# Fitting a minibinder to a plant glucosidase

The target, glucan endo-1,3-beta-glucosidase 12 from Phtheirospermum japonicum, poses a mixed chemical problem. Much of the binding site is loop, where aromatic rings sit beside charged side chains and exposed backbone. A binder has to cover the nonpolar surfaces without stranding the polar groups between them.

Target sequence, possibly a single domain of the protein: MAEWCIADEQTPDTELQVGLDWACGRGGANCTKIQPGQACFPPNTVKAHASYAFNNYYQKYKHRGASCYFKGAAITTDLDPSK

Starting minibinder, 94 residues: MIRYVELDGRRYLLVVRNNKDGSVTIRLADETEPDAIPGREPKRQVILRFRNAREALAFLREHGSEAEERNGRLVVLKVGHELIRALAELMAAQ

Co-folded model of the target and the binder:
């Protein structure tokens, strides 16, 4: 049952940014690690940061109603995204 | 593929996704209400899953959309309003 929520590869950065901002803000994801100088900041792309934020949110709140919807900007995967 | 479509006074989000197992998911979500929450399931939606791209292609063509199958993957070329109405009717019937 290993399941991750990551950015959809074909979603434009502008839409990913909206989801990323929501996840890190009102969504309650812990986005410290994707700040400059932090371990998950590289690569410095909206897609990579959105994937981190979506997944952090999803795993944190998985049993409290979290969904990998993000208005279609996210996709669930059973492949470990650390790759 | 993600497409916002406004039809009959409602704002819909259409998502067409090729899944890794070769199946295709088609989602229509009603996002007319401004209370949509990105990290939560939309309250009014319909989700269809087709066994493969060929079956999803047939469905899209039946409802006035243009699409192709390329290497076992569905490629949507044009979304027709007939498709949105069909999905909205299924949504209402749930």
């Amino acid at each position: 049952m290993a399941e991750w929520c990551i950015a959809d590869e074909q979603t434009p950065d502008t839409e990913l940014q909206v989801g990323l901002d929501w996840a890190c803000g009102r969504g309650g994801a812990n986005c410290t690690k994707i700040q400059p100088g932090q371990a998950c900041f590289p690569p410095n792309t909206v897609k990579a940061h959105a994937s981190y934020a979506f997944n952090n949110y999803y795993q944190k709140y998985k049993h409290r109603g979290a969904s990998c919807y993000f208005k279609g900007a996210a996709i669930t995967t059973d492949l470990d995204p650390s790759k | 593929m993600i497409r916002y479509v406004e039809l009959d006074g409602r704002r819909y989000l259409l998502v067409v996704r090729n899944n890794k197992d070769g199946s295709v998911t088609i989602r229509l979500a009603d996002e007319t209400e401004p209370d949509a929450i990105p990290g939560r399931e939309p309250k009014r939606q319909v989700i269809l899953r087709f066994r493969n791209a060929r079956e999803a292609l047939a469905f899209l063509r039946e409802h006035g959309s243009e699409a192709e199958e390329r290497n076992g993957r569905l490629v949507v070329l044009k979304v027709g309003h007939e498709l949105i109405r069909a999905l909205a009717e299924l949504m209402a019937a749930q």

At the outset, the binder's strands lie against target Y69, K71, G72 and I75, while a binder loop that includes residues 37 to 42 meets target W22, Y57 and the stretch from R64 to F70. Each variant is made from the best design so far, the incumbent, and compared with it. All structures and binding effects here are computed predictions, not measurements.

## 1. I2R + P38Y

With I2R + P38Y in place, predicted binding is about the same as for the incumbent, which stays. In the first strand, I2 rests against target G72, whereas R2 hydrogen-bonds to the backbone of target K71. In the loop, Y38 keeps proline's contacts with target W22 and F70 and extends to V18, G19 and K71. The broader footprint brings no net gain, though the two substitutions could be offsetting each other.

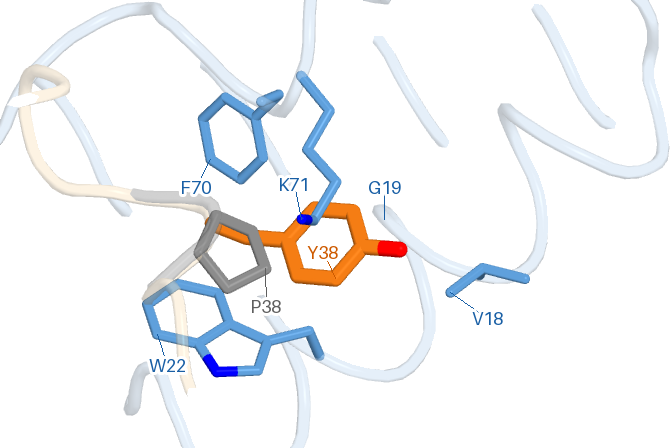
P38Y beside target V18, G19, W22, F70 and K71, with the old side chain gray, the new one orange and target residues blue. Dashes in these pictures mark polar contacts in a single prediction; the text goes by what most predictions agree on, which may be fewer bonds.

## 2. R40N

Our model suggests that R40N severely hinders recognition of the target. R40, in the loop, hydrogen-bonds to the backbone of target R64 and lies against G65. With asparagine, the binder can no longer be placed reliably. The shorter, neutral side chain may lack the reach or charge this spot needs.

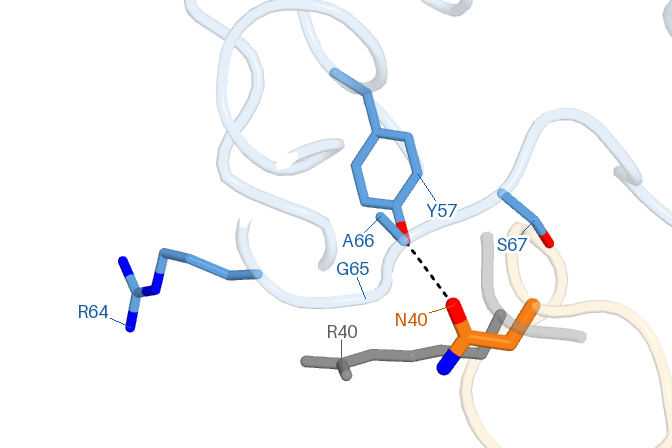
R40N with target Y57, R64, G65, A66 and S67.

## 3. E41L

For E41L, the prediction is sharply reduced binding. The loop's glutamate hydrogen-bonds to target S67, and the leucine variant has no dependable binding geometry. A bulky, oily side chain may be a poor neighbor for this polar part of the site.

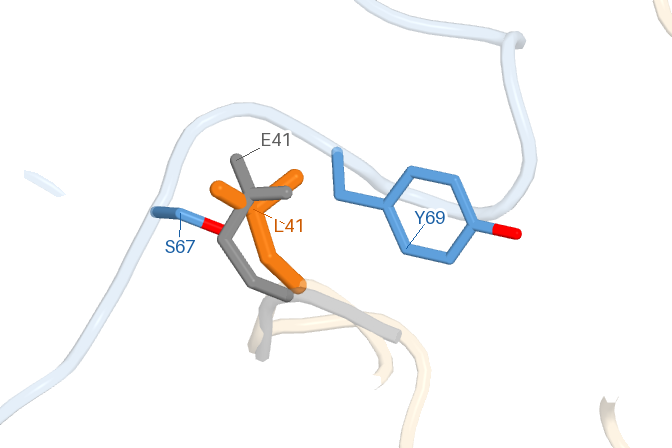
E41L with target S67 and Y69.

## 4. Y4A

Y4A is expected to leave the complex essentially unchanged, so it is not adopted. Y4, in the first strand, only grazes target K71, and alanine makes no lasting contact. The ring appears to contribute little.

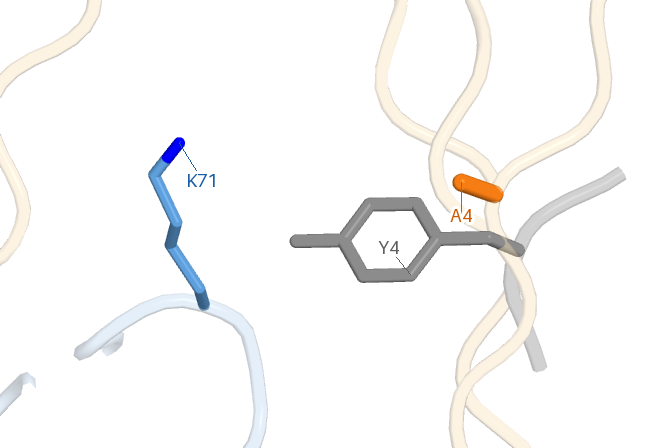
Y4A with target K71.

## 5. P42R

With P42R in place, predicted binding is far weaker than for the incumbent. P42 sits against the ring of target Y69, and the arginine variant yields no trustworthy arrangement of the complex. Proline offers both a compact nonpolar surface and a restrained backbone, and losing either could unsettle the loop.

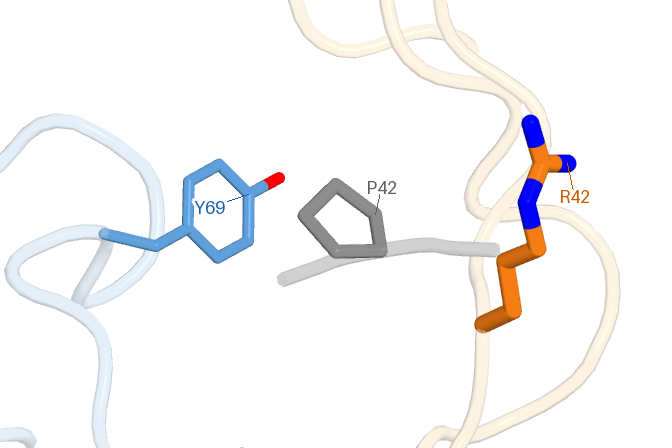
P42R laid onto the earlier design's pose, with target Y69.

## 6. G39T

Our model suggests that G39T has little effect on recognition, and glycine stays. G39 hydrogen-bonds through its backbone to target Y57 and S67. Threonine keeps bonds to both, adds a backbone bond to target Y69 and nestles against target W22, Y57 and F70. However, binder R40 and E41 lose their hydrogen bonds to the target, so the loop seems to trade one set of interactions for another.

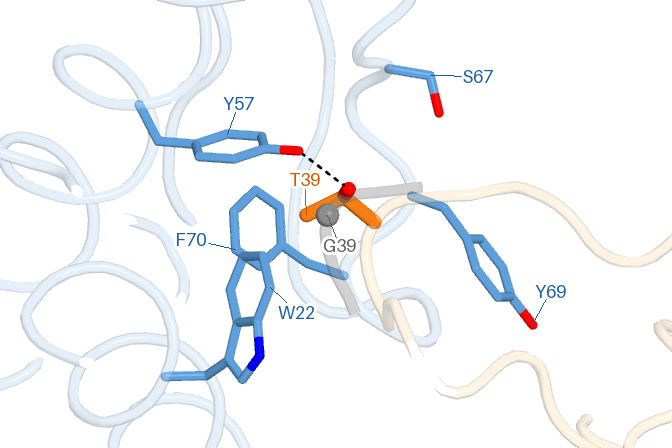
G39T with target W22, Y57, S67, Y69 and F70.

## 7. V15I

The prediction for V15I is enhanced binding, making this variant the new incumbent. Both side chains lie against target G72 from the binder's second strand, and binder R17 now gains a hydrogen bond to that glycine's backbone. Glycine leaves room for a close approach, and isoleucine's extra carbon plausibly fills that space better.

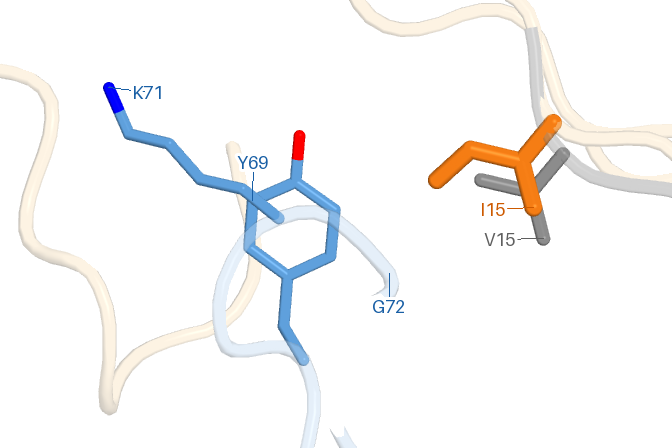
V15I with target Y69, K71 and G72.

## 8. P38K

P38K is expected to weaken the complex greatly. Yet lysine retains proline's contacts with target W22 and F70, including the backbone hydrogen bond to F70, and elsewhere the changes are modest. The contacts do not explain so large a drop. One possibility is that a flexible, charged side chain suits this aromatic patch poorly.

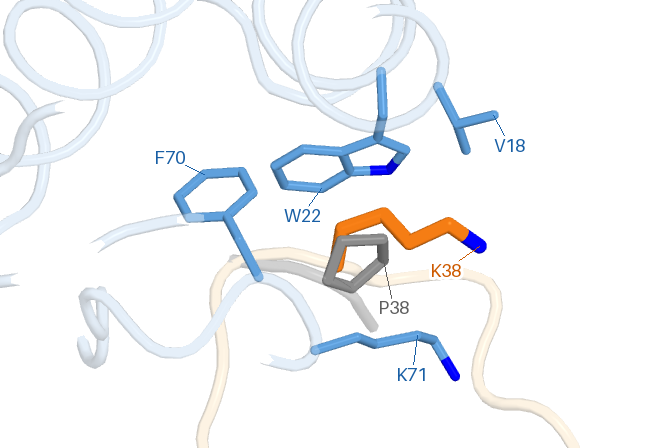
P38K with target V18, W22, F70 and K71.

## 9. E31K

With E31K in place, computed binding falls far below the incumbent's. E31, a loop residue, forms a salt bridge with target K71 and a hydrogen bond to target Y69. Reversing its charge leaves no convincing model of the complex, probably because one lysine would now face another.

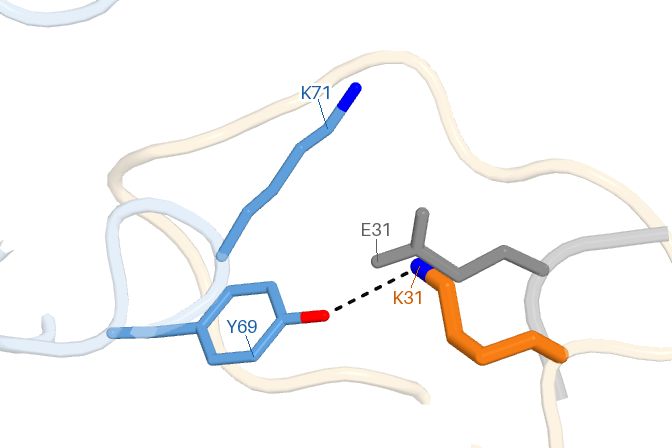
E31K with target Y69 and K71.

## 10. R40K

Our model suggests that R40K leaves recognition much as it is, and arginine stays. Lysine gives up the contact with target G65 but preserves the hydrogen bond to the backbone of target R64. Set beside R40N, this suggests that a long, positively charged side chain matters more than arginine's particular shape.

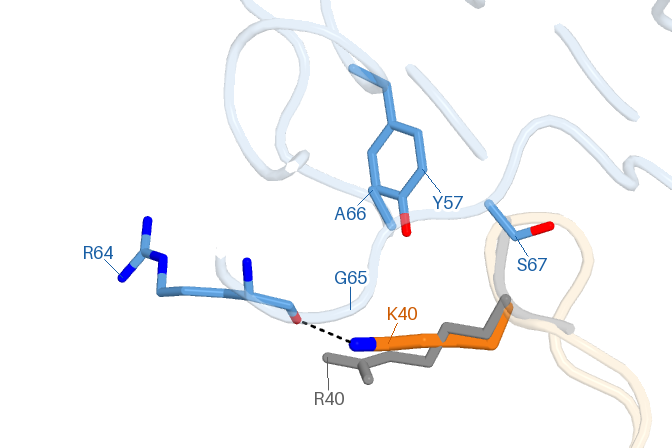
R40K with target Y57, R64, G65, A66 and S67.

## 11. I15V + A88R

The prediction for I15V + A88R is reduced binding. Position 88, in the second helix, has no sustained target contact as either residue. Valine still meets target G72, but binder R17 loses its hydrogen bond there, despite new contacts elsewhere. Since this undoes the favorable V15I, valine is the likelier cause, although A88R is not tested alone.

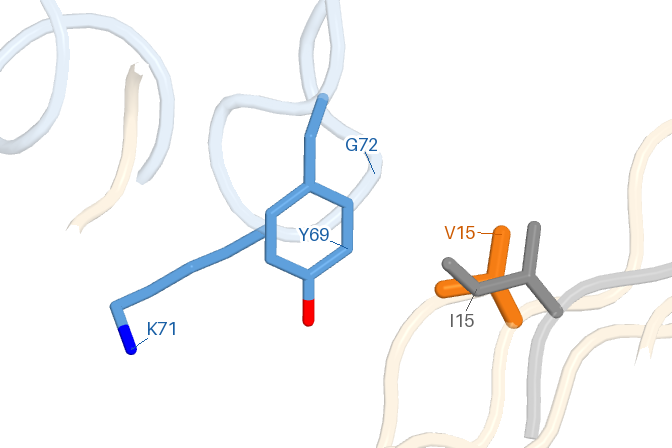
I15V with target Y69, K71 and G72.

## 12. R40N + P42D

R40N + P42D is expected to weaken the complex drastically. The incumbent uses these loop positions to hold target R64, G65 and Y69, while the variant settles into no reliable position. R40N was already very damaging by itself, so we learn only that aspartate at 42 does not rescue it.

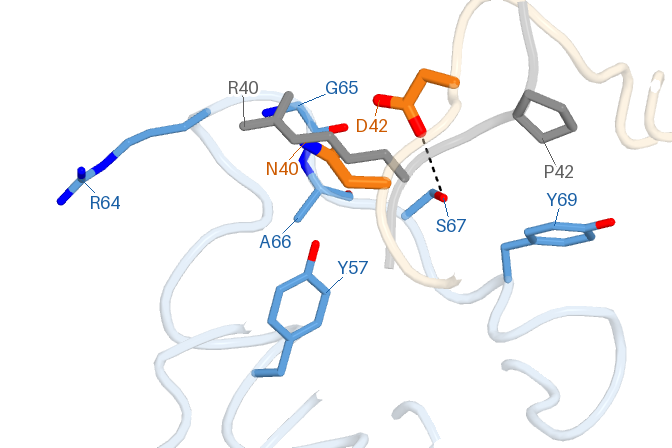
R40N + P42D with target Y57, R64, G65, A66, S67 and Y69.

## 13. I2R + A29V

With I2R + A29V in place, predicted binding is stronger than for the incumbent, and both substitutions are carried forward. R2 exchanges isoleucine's contact with target G72 for a salt bridge to target E15 and a hydrogen bond to the backbone of target K71. In the third strand, V29 presses against target Y69, which alanine only brushes. Charge pairing and fuller coverage of the ring are both plausible benefits, but neither substitution is isolated.

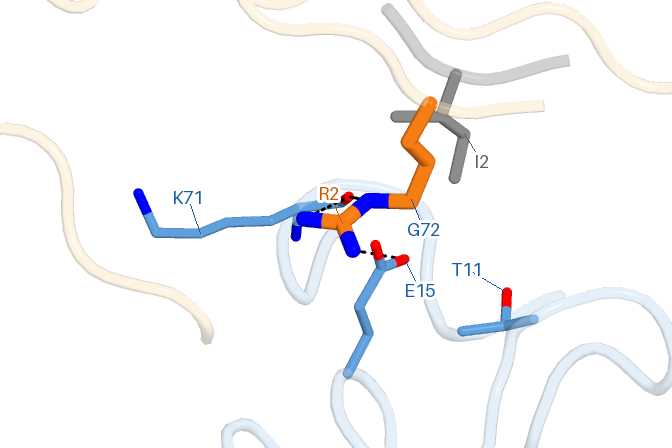
I2R with target T11, E15, K71 and G72.

## 14. E31A

Our model suggests that E31A hinders recognition. Alanine loses both the salt bridge to target K71 and the hydrogen bond to target Y69. Removing the charge costs less than reversing it did in the earlier design, which fits a favorable attraction between glutamate and the target's lysine.

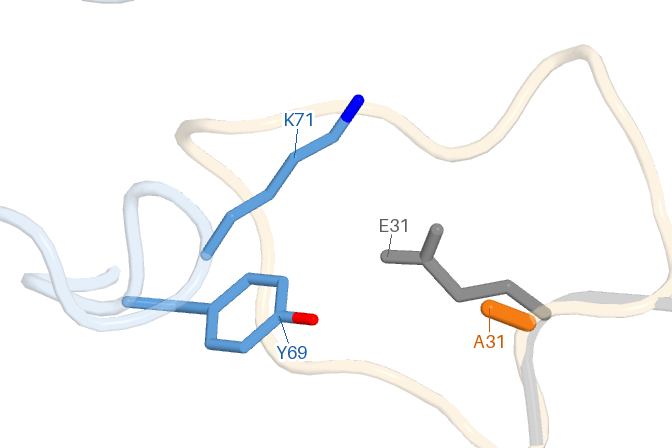
E31A with target Y69 and K71.

## 15. Y4E

For Y4E, the prediction is no appreciable change in binding, so tyrosine remains. Although Y4 skims target K71, glutamate forms no stable contact with it, and binder E31 loses its hydrogen bond to target Y69. Placing an opposite charge in the neighborhood does not guarantee a salt bridge.

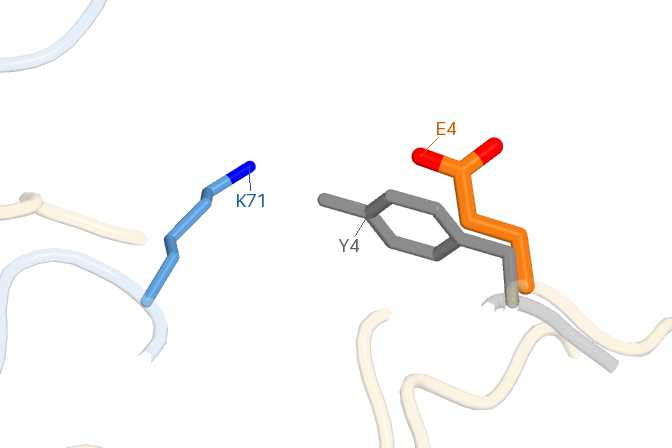
Y4E with target K71.

## 16. R17L

R17L is expected to strengthen the complex, and the variant becomes the incumbent. From the second strand, R17 hydrogen-bonds to the backbone of target G72 and A74 and touches I75. Leucine gives up those bonds and fits against target D8, G72 and I75. Binder I15 also extends its contact to target Y69 and K71, and binder N18 gains a hydrogen bond to target Q10. Closer packing seems to outweigh the lost bonds, perhaps because leucine is easier than arginine to remove from water.

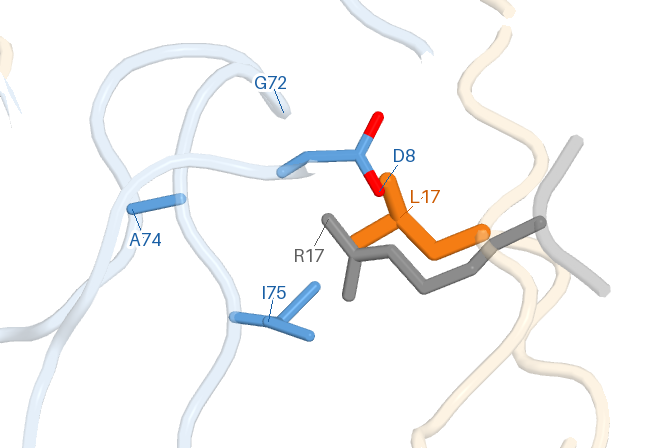
R17L with target D8, G72, A74 and I75.

## 17. I15W + P38Y

With I15W + P38Y in place, predicted binding is much weaker than for the incumbent. W15 keeps isoleucine's contacts with target Y69 and G72 but loses K71, while binder L17 comes away from target D8 and G72. Y38 again spreads toward target V18 and G19, this time without the backbone hydrogen bond to F70. Because P38Y was tolerated alongside I2R, crowding by tryptophan is a reasonable suspect, but the blame cannot be firmly assigned.

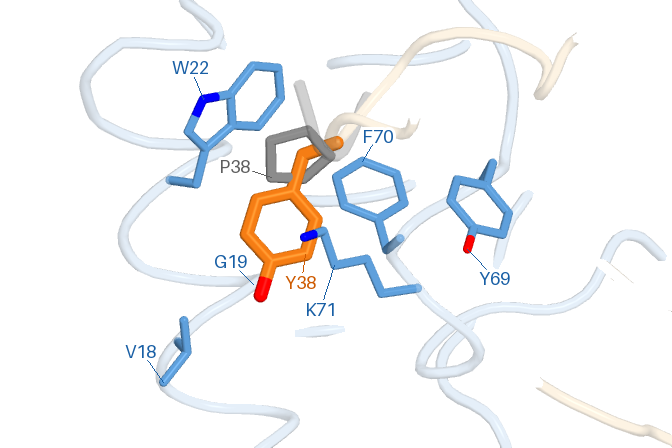
P38Y with target V18, G19, W22, Y69, F70 and K71.

## 18. I15L + A36K

Our model suggests that I15L + A36K makes little difference to recognition, and the incumbent stands. Leucine retains contact with target K71 and G72 but not Y69, and binder L17 loses touch with target D8 and G72. In the loop, A36 just reaches target K71, and K36 is similarly marginal beside target W22. In this pairing, a side chain of isoleucine's size appears acceptable at 15.

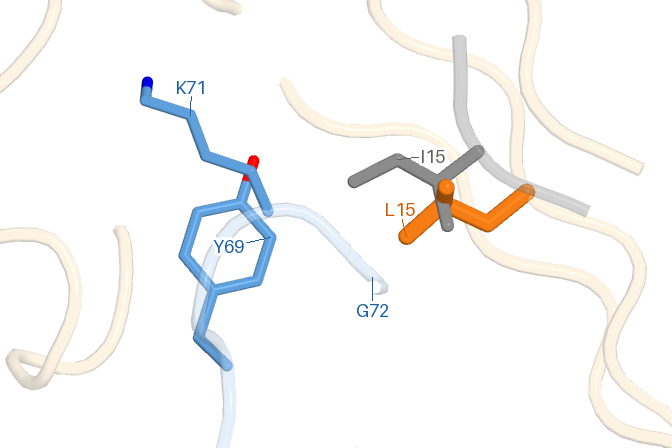
I15L with target Y69, K71 and G72.

## 19. A36V + E41A

The prediction for A36V + E41A is roughly unchanged binding, so neither is kept. V36 gains contact with target Y69, while A41 loses glutamate's hydrogen bond to target S67 and scarcely reaches it. Valine may be compensating, or that bond may be dispensable. If it is dispensable, the earlier cost of E41L would owe more to leucine's nonpolar bulk than to the missing glutamate.

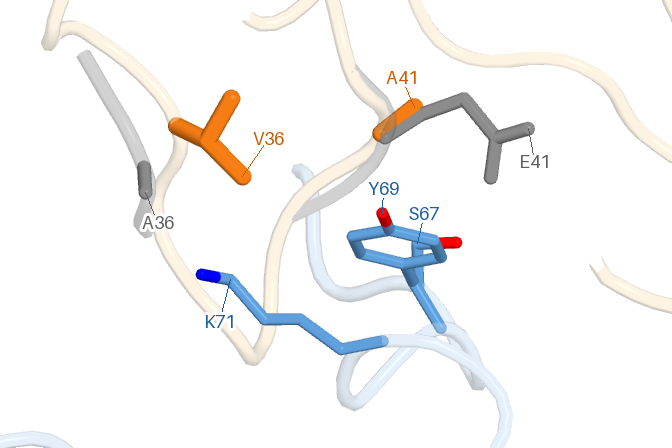
A36V + E41A with target S67, Y69 and K71.

## What this target wants from a binder

The best design is the one from variant 16, carrying I2R + V15I + R17L + A29V. It is predicted to bind far better than the starting design, with a confidently modelled interface.

Final sequence: MRRYVELDGRRYLLIVLNNKDGSVTIRLVDETEPDAIPGREPKRQVILRFRNAREALAFLREHGSEAEERNGRLVVLKVGHELIRALAELMAAQ

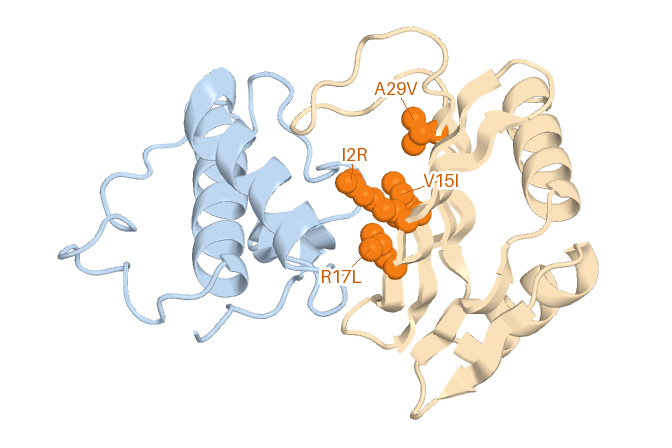
The whole final complex, with the target pale blue, the binder pale orange and side chains that differ from the start as orange spheres.

On the binder's strands, the predictions favor medium-sized aliphatic side chains: isoleucine at 15 and leucine at 17, which together cover target Y69, K71, G72 and I75. Arginine at 2, pairing with target E15, and valine at 29, against target Y69, are favored as a pair. Position 31 is best kept as glutamate, opposite target K71.

In the binding loop, the predictions favor preserving what is there: proline at 38 against target W22 and F70, a long basic residue at 40 near the backbone of target R64, and proline at 42 on target Y69. Position 39 accepts glycine or threonine, and position 41 accepts glutamate or, alongside A36V, alanine. Positions 4 and 36 appear permissive.

The predictions argue against lysine or alanine at 31, lysine at 38, asparagine at 40, leucine at 41 and arginine at 42, and they warrant caution with tryptophan at 15. Throughout, they favor side chains matched to the local space and charge over those that simply touch more of the target.